# Side-chain swaps in an antibody against a helix-turn-helix protein

The target is a helix-turn-helix domain-containing protein from Bacteroidota: MNHLNRAVKEATGKPTTVHIAERIIGEAKALLHHTSWSTAEIAYSLGFEYPTYFNNFFKKHTGTTPLAFRKAT

The starting antibody Fv, numbered sequentially along its heavy (H:) and light (L:) chains: VH: EVQLVESGGGLVQPGGSLRLSCAASGYTFTERIQHWVRQAPGKGLEWVGMINPRDGETRFNPNFKDRFTISADTSKNTAYLQMNSLRAEDTAVYYCATSEEDFYYFQYWGQGTLVTVSS VL: DIQMTQSPSSLSASVGDRVTITCKSSQSLLSPYSDDNNLAWYQQKPGKAPKLLIYWADTLESGVPSRFSGSGSGTDFTLTISSLQPEDFATYYCQQYLEYPLTFGQGTKVEIK

Computed backbone of the complex, before any changes:
Amino acid sequence: MNHLNRAVKEATGKPTTVHIAERIIGEAKALLHHTSWSTAEIAYSLGFEYPTYFNNFFKKHTGTTPLAFRKAT
Amino acid sequence: EVQLVESGGGLVQPGGSLRLSCAASGYTFTERIQHWVRQAPGKGLEWVGMINPRDGETRFNPNFKDRFTISADTSKNTAYLQMNSLRAEDTAVYYCATSEEDFYYFQYWGQGTLVTVSS
Amino acid sequence: DIQMTQSPSSLSASVGDRVTITCKSSQSLLSPYSDDNNLAWYQQKPGKAPKLLIYWADTLESGVPSRFSGSGSGTDFTLTISSLQPEDFATYYCQQYLEYPLTFGQGTKVEIK
Repeated sequence: MNHLNRAVKEATGKPTTVHIAERIIGEAKALLHHTSWSTAEIAYSLGFEYPTYFNNFFKKHTGTTPLAFRKAT
Repeated sequence: EVQLVESGGGLVQPGGSLRLSCAASGYTFTERIQHWVRQAPGKGLEWVGMINPRDGETRFNPNFKDRFTISADTSKNTAYLQMNSLRAEDTAVYYCATSEEDFYYFQYWGQGTLVTVSS
Repeated sequence: DIQMTQSPSSLSASVGDRVTITCKSSQSLLSPYSDDNNLAWYQQKPGKAPKLLIYWADTLESGVPSRFSGSGSGTDFTLTISSLQPEDFATYYCQQYLEYPLTFGQGTKVEIK
């Protein structure tokens, strides 16, 4: 309950937010695979204020950039 | 090889307008962000703004938002910087540069075009 | 806006010297969501466009000599040239790419002593 209200801002490194981060990454991978949306459009749809925040988040959790992930799959 | 070629610079009077072009080659134009970066004589680098040619989204340095616009023509692999209401402080070399869509550091740069705003 | 401040503004050095340039940002260049620093370094010679040297604060761009290195994190960053060469006399800029507007440091000019 209080954890969900903070989850997007704190989705890195905290035990209670790991499952939210995994869901965001899963949704991001689906959008990268199934759409031609820019990484900025994907970032905004997932609630990130800046595209670079999403891009950094994705790279941290997957080891690759969103664009590199899309090209590989 | 990636090439960016700016054109359209020159001498213009204060209050005038000028359109710069950046012709791109050697990569898929819609896969990279086009940026404009300027450098006044003897001064540092200043980011002007960008366009993503894939969806037409633009972002600007707030210092320019009411006077400059950025567009792209994907059929010509060319980005444009339209500058209006020019002032003496707009005198600079204007570079185009590209970044990946993901992160905005500039692997490729043009050689720049000089804009001089003077009476 | 994220303000970038370099020091020194200029320096004089001899071939073979170790050169260190610092860059400070007005806020952390680590995003809220990652441990990666959103900082790049460029070299610019007179009359030429800037050339990318380093991104992610410490990753060398392809083709850049290994005497260049970057370090630091958060708000404090350093570009080091381990043994200055004649072709390294130039102006160096740091740049943040975390947030709009993208901003550069004011530059550090490295001159022959």

All structures and outcomes here are computed predictions, with no affinity measurements behind them.

## 1. What does H:Asp55Gln + H:Glu101Tyr + L:Ser31Trp + L:Tyr33Trp do?

H:Asp55 and H:Glu101 hydrogen-bond to Ser38 and Thr39, respectively (unprefixed residues are the target's). L:Ser31 rests against Tyr53 and Asn56, and L:Tyr33 against Val8, Lys9, Phe48, Tyr53 and Phe57.

The calculation disfavors this variant. It yields no reliable pose, so contacts cannot identify the cause. The starting design remains the incumbent, the best so far, on which each variant builds until it is displaced.

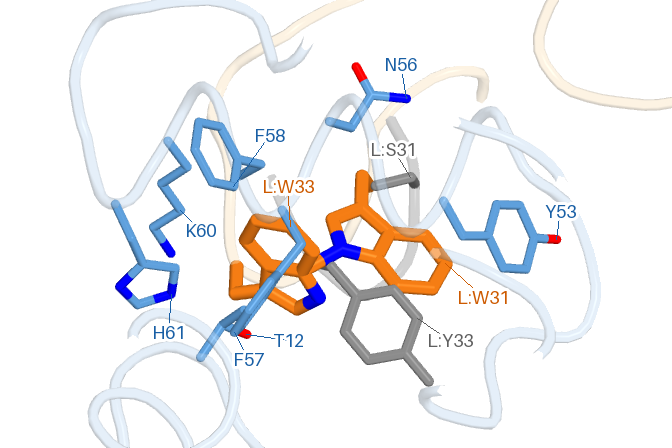
L:Tyr33Trp + L:Ser31Trp laid onto the earlier pose near Tyr53, Asn56 and Phe57, with old side chains gray, new ones orange and target residues blue. Throughout, dashed lines are the polar contacts of just the one model drawn; the text counts only contacts that most of the models share.

## 2. How does H:Glu57Leu + L:Ser31Gly + L:Tyr33Trp + L:Tyr100Trp fare?

In CDR-L1, L:Ser31 and L:Tyr33 both touch Tyr53. H:Glu57 only grazes Ala40 and Tyr44, as L:Tyr100 does Tyr50 and Pro51.

The modelled interface improves greatly, making this the incumbent. L:Trp33 lies against Ala11, Thr12, Ile24, Phe48 and Phe57 and hydrogen-bonds to the Lys14 backbone. L:Trp100 settles on Tyr50 and Pro51, and L:Asp35 gains a salt bridge to Lys60. H:Leu57 stays peripheral, and L:Gly31 has no lasting contact. The larger indole rings probably cover these mostly nonpolar patches better, though no swap can claim sole credit.

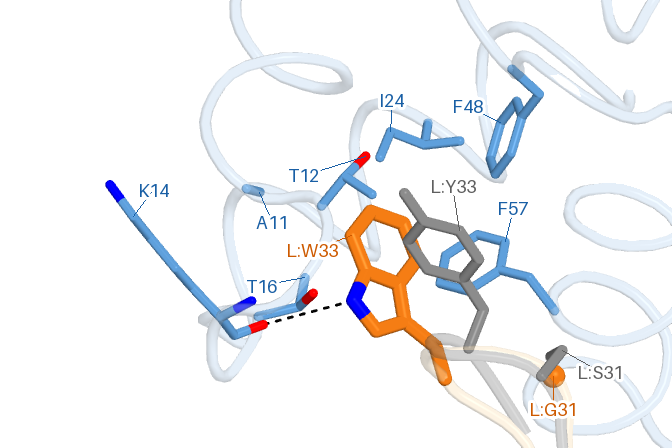
L:Tyr33Trp + L:Ser31Gly with Ala11, Lys14, Ile24, Phe48 and Phe57.

## 3. What follows from H:Asp55Asn + L:Leu30Val?

H:Asp55, in CDR-H2, bonds to Ser38 but sits beside the similarly negative Glu41. L:Leu30 makes no persistent target contact.

The pair is expected to enhance affinity and is carried forward. H:Asn55 hydrogen-bonds to both Ser38 and Glu41, suggesting that the neutral amide turns a repulsive neighbor into a partner. L:Val30 still makes no steady contact, although it could act indirectly.

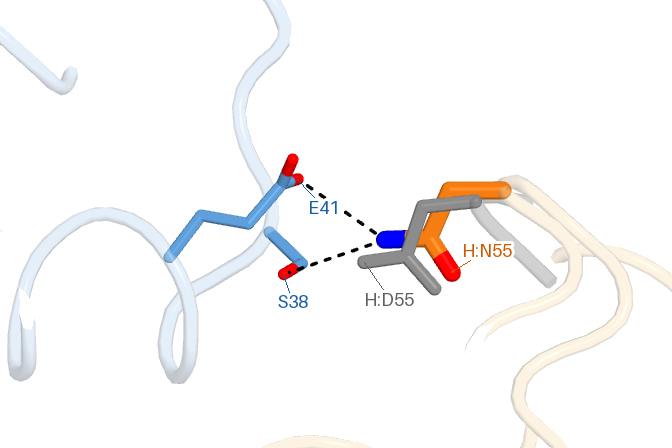
H:Asp55Asn beside Ser38 and Glu41.

## 4. What happens with H:Asn52Ala + H:Asn55Asp + L:Trp33Tyr + L:Trp100Tyr?

H:Asn52 brushes Ser38, and H:Asn55 bonds to Ser38 and Glu41. The tryptophans cover the patches around Phe48 and Tyr50.

Here the modelled interface deteriorates sharply. H:Asp55 again faces Glu41's negative charge, L:Tyr33 loses Ile24 and the Lys14 bond, and L:Tyr100 loses Tyr50. The Lys60 salt bridge also disappears. Renewed repulsion and smaller rings plausibly share the blame.

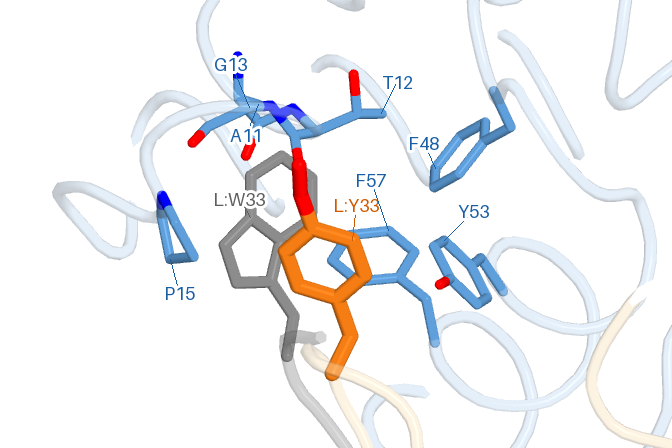
L:Trp33Tyr with Thr12, Phe48, Tyr53 and Phe57.

## 5. Where does H:Leu57Glu + L:Trp33Tyr + L:Asn38Asp + L:Glu99Arg lead?

H:Leu57 has no stable contact, while L:Trp33 occupies the Phe48 patch. L:Asn38 hydrogen-bonds to Asn56, and L:Glu99 touches Tyr50 and bonds to Tyr53.

These swaps are expected to reduce affinity greatly. No dependable pose emerges, so disruption of those bonds by the altered charges is only one possibility.

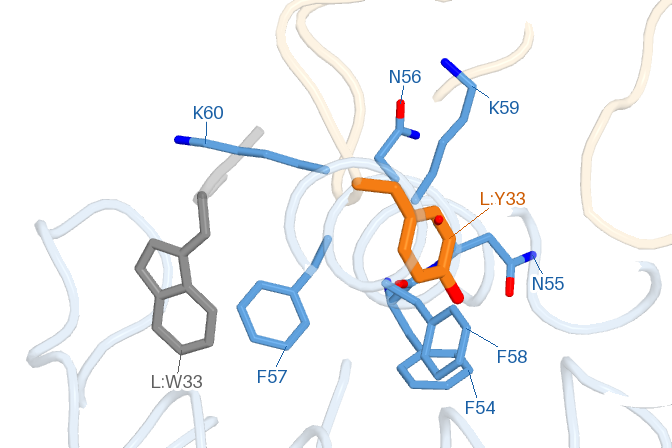
L:Trp33Tyr laid onto the earlier pose near Asn56, Phe57 and Lys60.

## 6. What comes of H:Asn55Asp + H:Arg59Asn + H:Asp102Asn + L:Pro32Asp?

H:Asp102, in CDR-H3, hydrogen-bonds to Thr39, Thr65 and the Leu67 backbone, and through its own backbone to Asn55. H:Asn55 bonds to Ser38 and Glu41, H:Arg59 skims Tyr44, and L:Pro32 leans on Tyr53.

The variant is strongly disfavored by the calculation. Its placement is uncertain, but it may suffer from restored charge near Glu41 and a weakened CDR-H3 network.

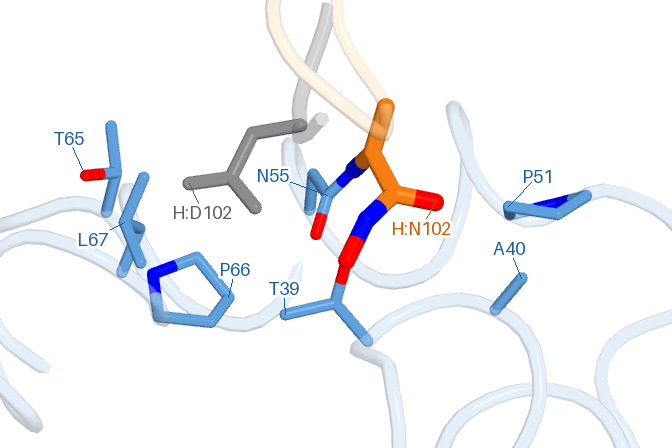
H:Asp102Asn with Thr39, Asn55, Thr65 and Leu67.

## 7. How does H:Glu101Asp + H:Asp102Asn compare?

H:Glu101 lies against Ser38 and bonds to Thr39, while H:Asp102 links Thr39, Asn55, Thr65 and Leu67.

Predicted affinity falls steeply, and no pose is trustworthy. Although both swaps are conservative, shortening one acid and neutralizing the other may upset bonds that need precise reach and acceptor atoms.

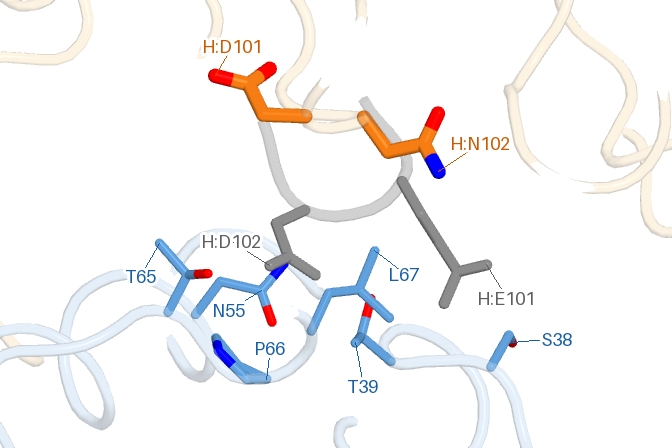
H:Glu101Asp + H:Asp102Asn laid onto the earlier pose near Ser38, Thr39 and Thr65.

## 8. What is the effect of L:Trp33Tyr + L:Glu99Asp?

L:Trp33 spans a surface including Val8, Ala11, Ile24, Phe48 and Phe57. L:Glu99, in CDR-L3, contacts Tyr50 and Tyr53.

The modelled interface deteriorates markedly. L:Tyr33 keeps only Phe48 and Phe57, L:Asp99 keeps only Tyr50, and H:Asn55 loses its hydrogen bonds. Both replacements seem too short to preserve their predecessors' contacts.

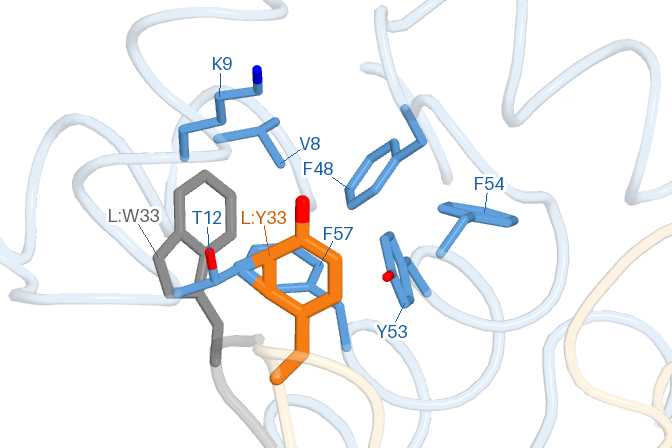
L:Trp33Tyr with Val8, Phe48, Tyr53 and Phe57.

## 9. What does L:Asp36Glu + L:Leu98Arg change?

L:Asp36 forms a salt bridge with Lys59. L:Leu98 rests on Tyr53, and its backbone bonds to Thr52.

The calculation heavily disfavors the pair and cannot place it reliably. A longer acid might misalign the bridge, or arginine might fit poorly against Tyr53.

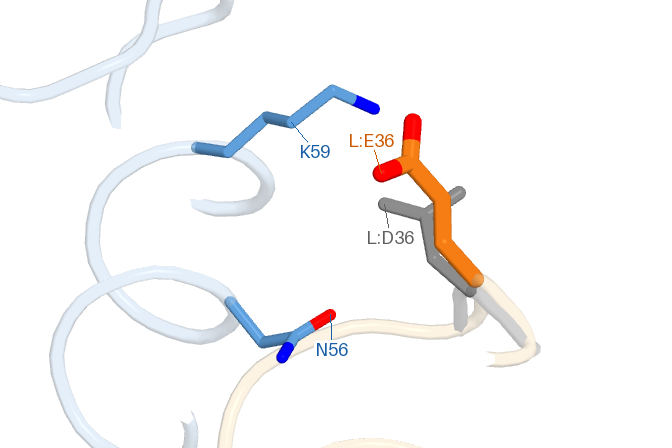
L:Asp36Glu laid onto the earlier pose near Asn56 and Lys59.

## 10. How does H:Tyr104Pro + L:Trp33Tyr turn out?

H:Tyr104 touches Thr52, while L:Trp33 covers its nonpolar patch and bonds to the Lys14 backbone.

A large reduction in affinity is expected. H:Pro104 still touches Thr52, but H:Glu101 loses a backbone bond to Thr39, perhaps because proline constrains the loop. L:Tyr33 again misses Ile24 and Lys14, which suggests that indole suits this site better.

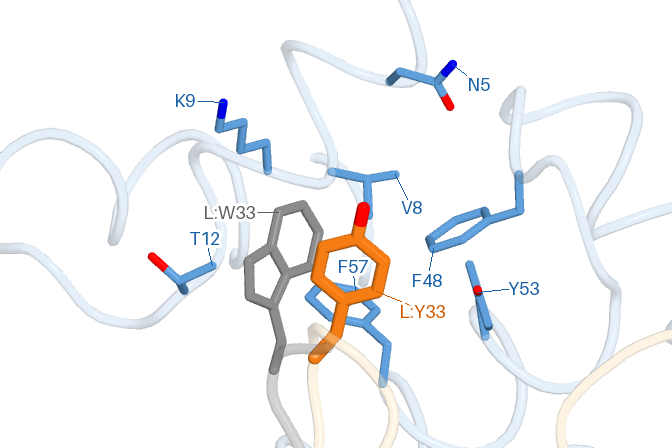
L:Trp33Tyr among Val8, Thr12, Phe48 and Phe57.

## 11. What results from H:Phe103Tyr + L:Trp56Leu?

H:Phe103 lies against Asn55, Asn56 and Thr65. L:Trp56, in CDR-L2, rests on Lys59.

The calculation favors this variant, which becomes the incumbent. H:Tyr103 keeps Thr65 and hydrogen-bonds to Lys59, which L:Leu56 only brushes. Elsewhere, L:Trp100 gains a bond to Tyr44 and H:Asp102 loses its bond to Thr39. The added hydroxyl plausibly gives lysine a polar partner that offsets the lost packing.

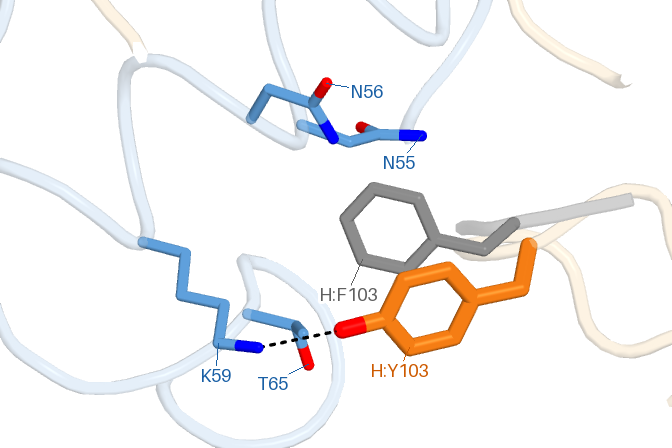
H:Phe103Tyr with Asn55, Asn56, Lys59 and Thr65.

## 12. What about H:Tyr104Gln + L:Leu56Lys?

H:Tyr104 now sits against Pro51, and L:Leu56 is at the edge of Lys59.

The modelled interface deteriorates severely, leaving no convincing pose. Possible causes are the loss of a ring against proline and a new positive charge near Lys59.

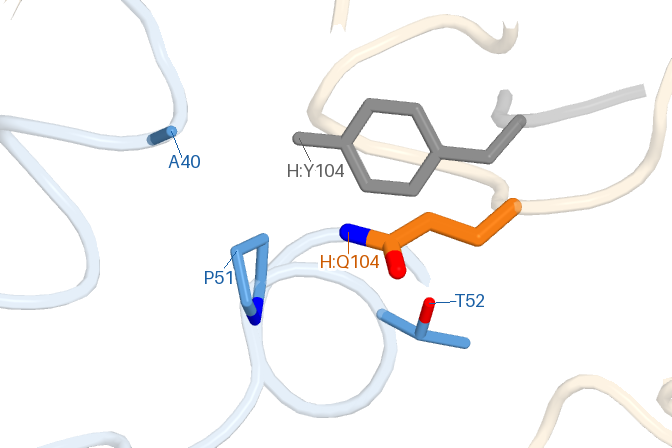
H:Tyr104Gln with Ala40, Pro51 and Thr52.

## 13. How does H:Asp102Trp + H:Tyr103His + L:Tyr97Arg + L:Glu99Asn perform?

All four original residues make hydrogen bonds: H:Asp102 to Asn55, Thr65 and Leu67, H:Tyr103 to Lys59, the L:Tyr97 backbone to Thr52, and L:Glu99 to Tyr53.

The combination is expected to reduce affinity substantially. Without a reliable pose the cause stays open, though bulky tryptophan seems ill suited to aspartate's polar niche.

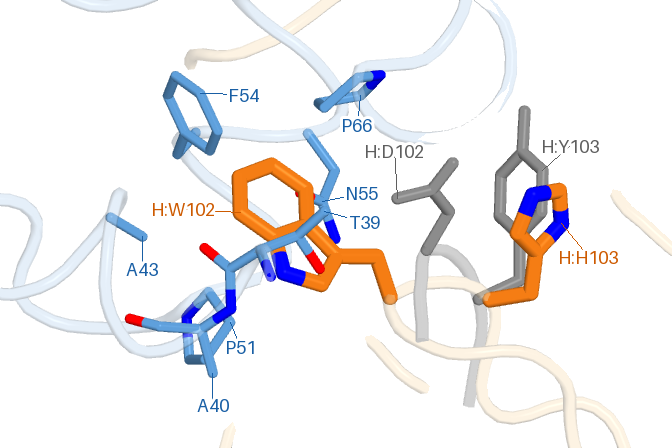
H:Asp102Trp + H:Tyr103His laid onto the earlier pose near Thr39, Asn55 and Pro66.

## 14. What does H:Asp102Ser + L:Asp35Ser bring?

H:Asp102 bonds to Thr65 and the Leu67 backbone, and L:Asp35 pairs with Lys60.

This variant is strongly disfavored by the calculation, with its placement unresolved. Short, neutral serine probably cannot reproduce what these carboxylates do.

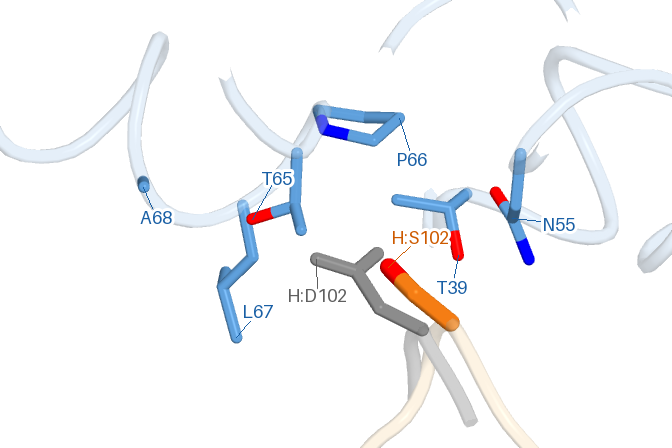
H:Asp102Ser with Asn55, Thr65 and Leu67.

## 15. Where does H:Glu101Ala + L:Asp35Glu leave the design?

H:Glu101 engages Ser38 and Thr39, while L:Asp35 makes the Lys60 salt bridge.

Computed affinity drops sharply, and no credible pose shows why. Alanine removes a side-chain hydrogen-bond acceptor, and glutamate may put its charge in the wrong place for Lys60.

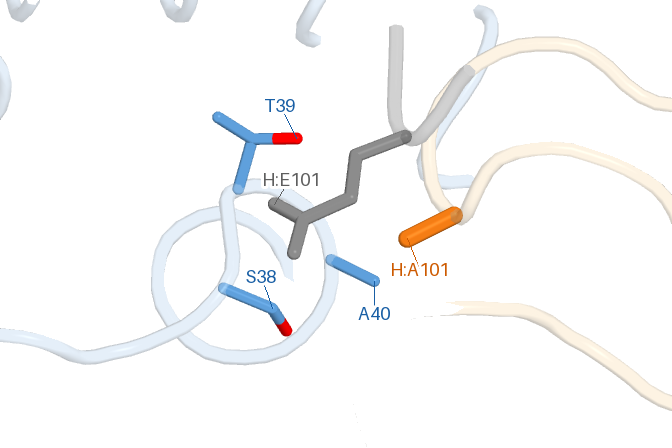
H:Glu101Ala beside Ser38, Thr39 and Ala40.

## 16. What happens with L:Trp33Ile + L:Trp100Met?

L:Trp33 covers the Phe48 patch and bonds to Thr16 and the Lys14 backbone. L:Trp100 lies on Tyr50 and Pro51 and bonds to Tyr44.

The modelled interface deteriorates greatly, and the pose becomes uncertain. Hydrophobicity alone appears insufficient, as neither replacement offers indole's broad face or its NH donor.

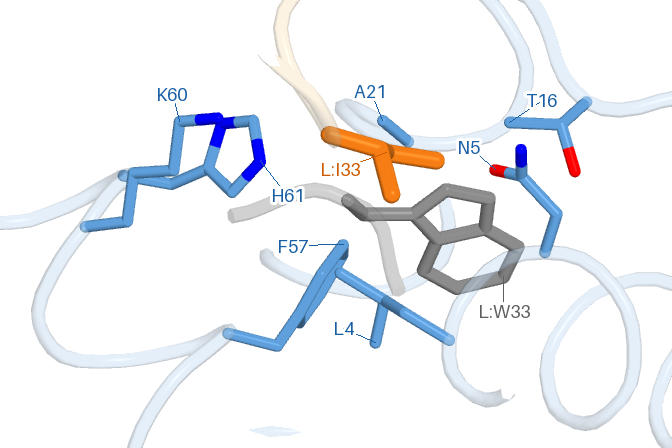
L:Trp33Ile with Thr16, Phe57 and Lys60.

## The best design and what the target wants

Variant 11 is the best overall: VH: EVQLVESGGGLVQPGGSLRLSCAASGYTFTERIQHWVRQAPGKGLEWVGMINPRNGLTRFNPNFKDRFTISADTSKNTAYLQMNSLRAEDTAVYYCATSEEDYYYFQYWGQGTLVTVSS VL: DIQMTQSPSSLSASVGDRVTITCKSSQSLVGPWSDDNNLAWYQQKPGKAPKLLIYLADTLESGVPSRFSGSGSGTDFTLTISSLQPEDFATYYCQQYLEWPLTFGQGTKVEIK

It carries H:Asp55Asn + H:Glu57Leu + H:Phe103Tyr + L:Leu30Val + L:Ser31Gly + L:Tyr33Trp + L:Trp56Leu + L:Tyr100Trp. Its interface is confidently modelled, and together the swaps are expected to enhance affinity greatly over the start.

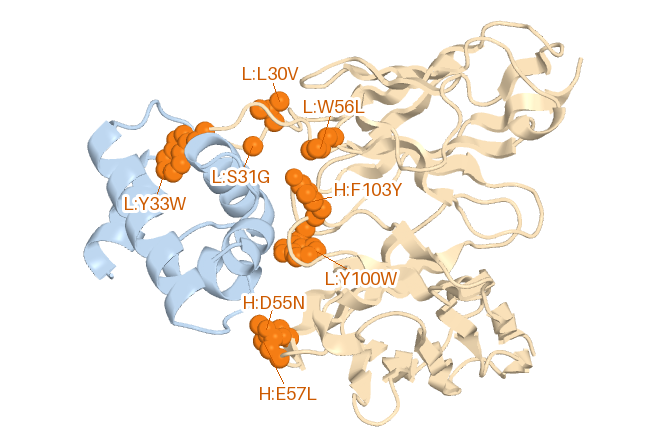
The final complex, with the target pale blue, the binder pale orange and side chains that differ from the start as orange spheres.

No swap is tested alone, so individual preferences are inferences. The predictions favor large aromatics that can also donate hydrogen bonds: L:Trp33 on the Ile24, Phe48 and Phe57 patch, L:Trp100 by Tyr44, Tyr50 and Pro51, and H:Tyr103 toward Lys59. Beside Glu41, they favor neutral H:Asn55.

They also favor keeping several acids at their existing lengths: H:Glu101 at Thr39, H:Asp102 at Thr65 and Leu67, L:Asp35 at Lys60, L:Asp36 at Lys59, and L:Glu99 at Tyr53. Combinations that resize or neutralize these acids, shrink L:Trp33 or L:Trp100, replace H:Tyr104, or restore the aspartate beside Glu41 are predicted to weaken binding.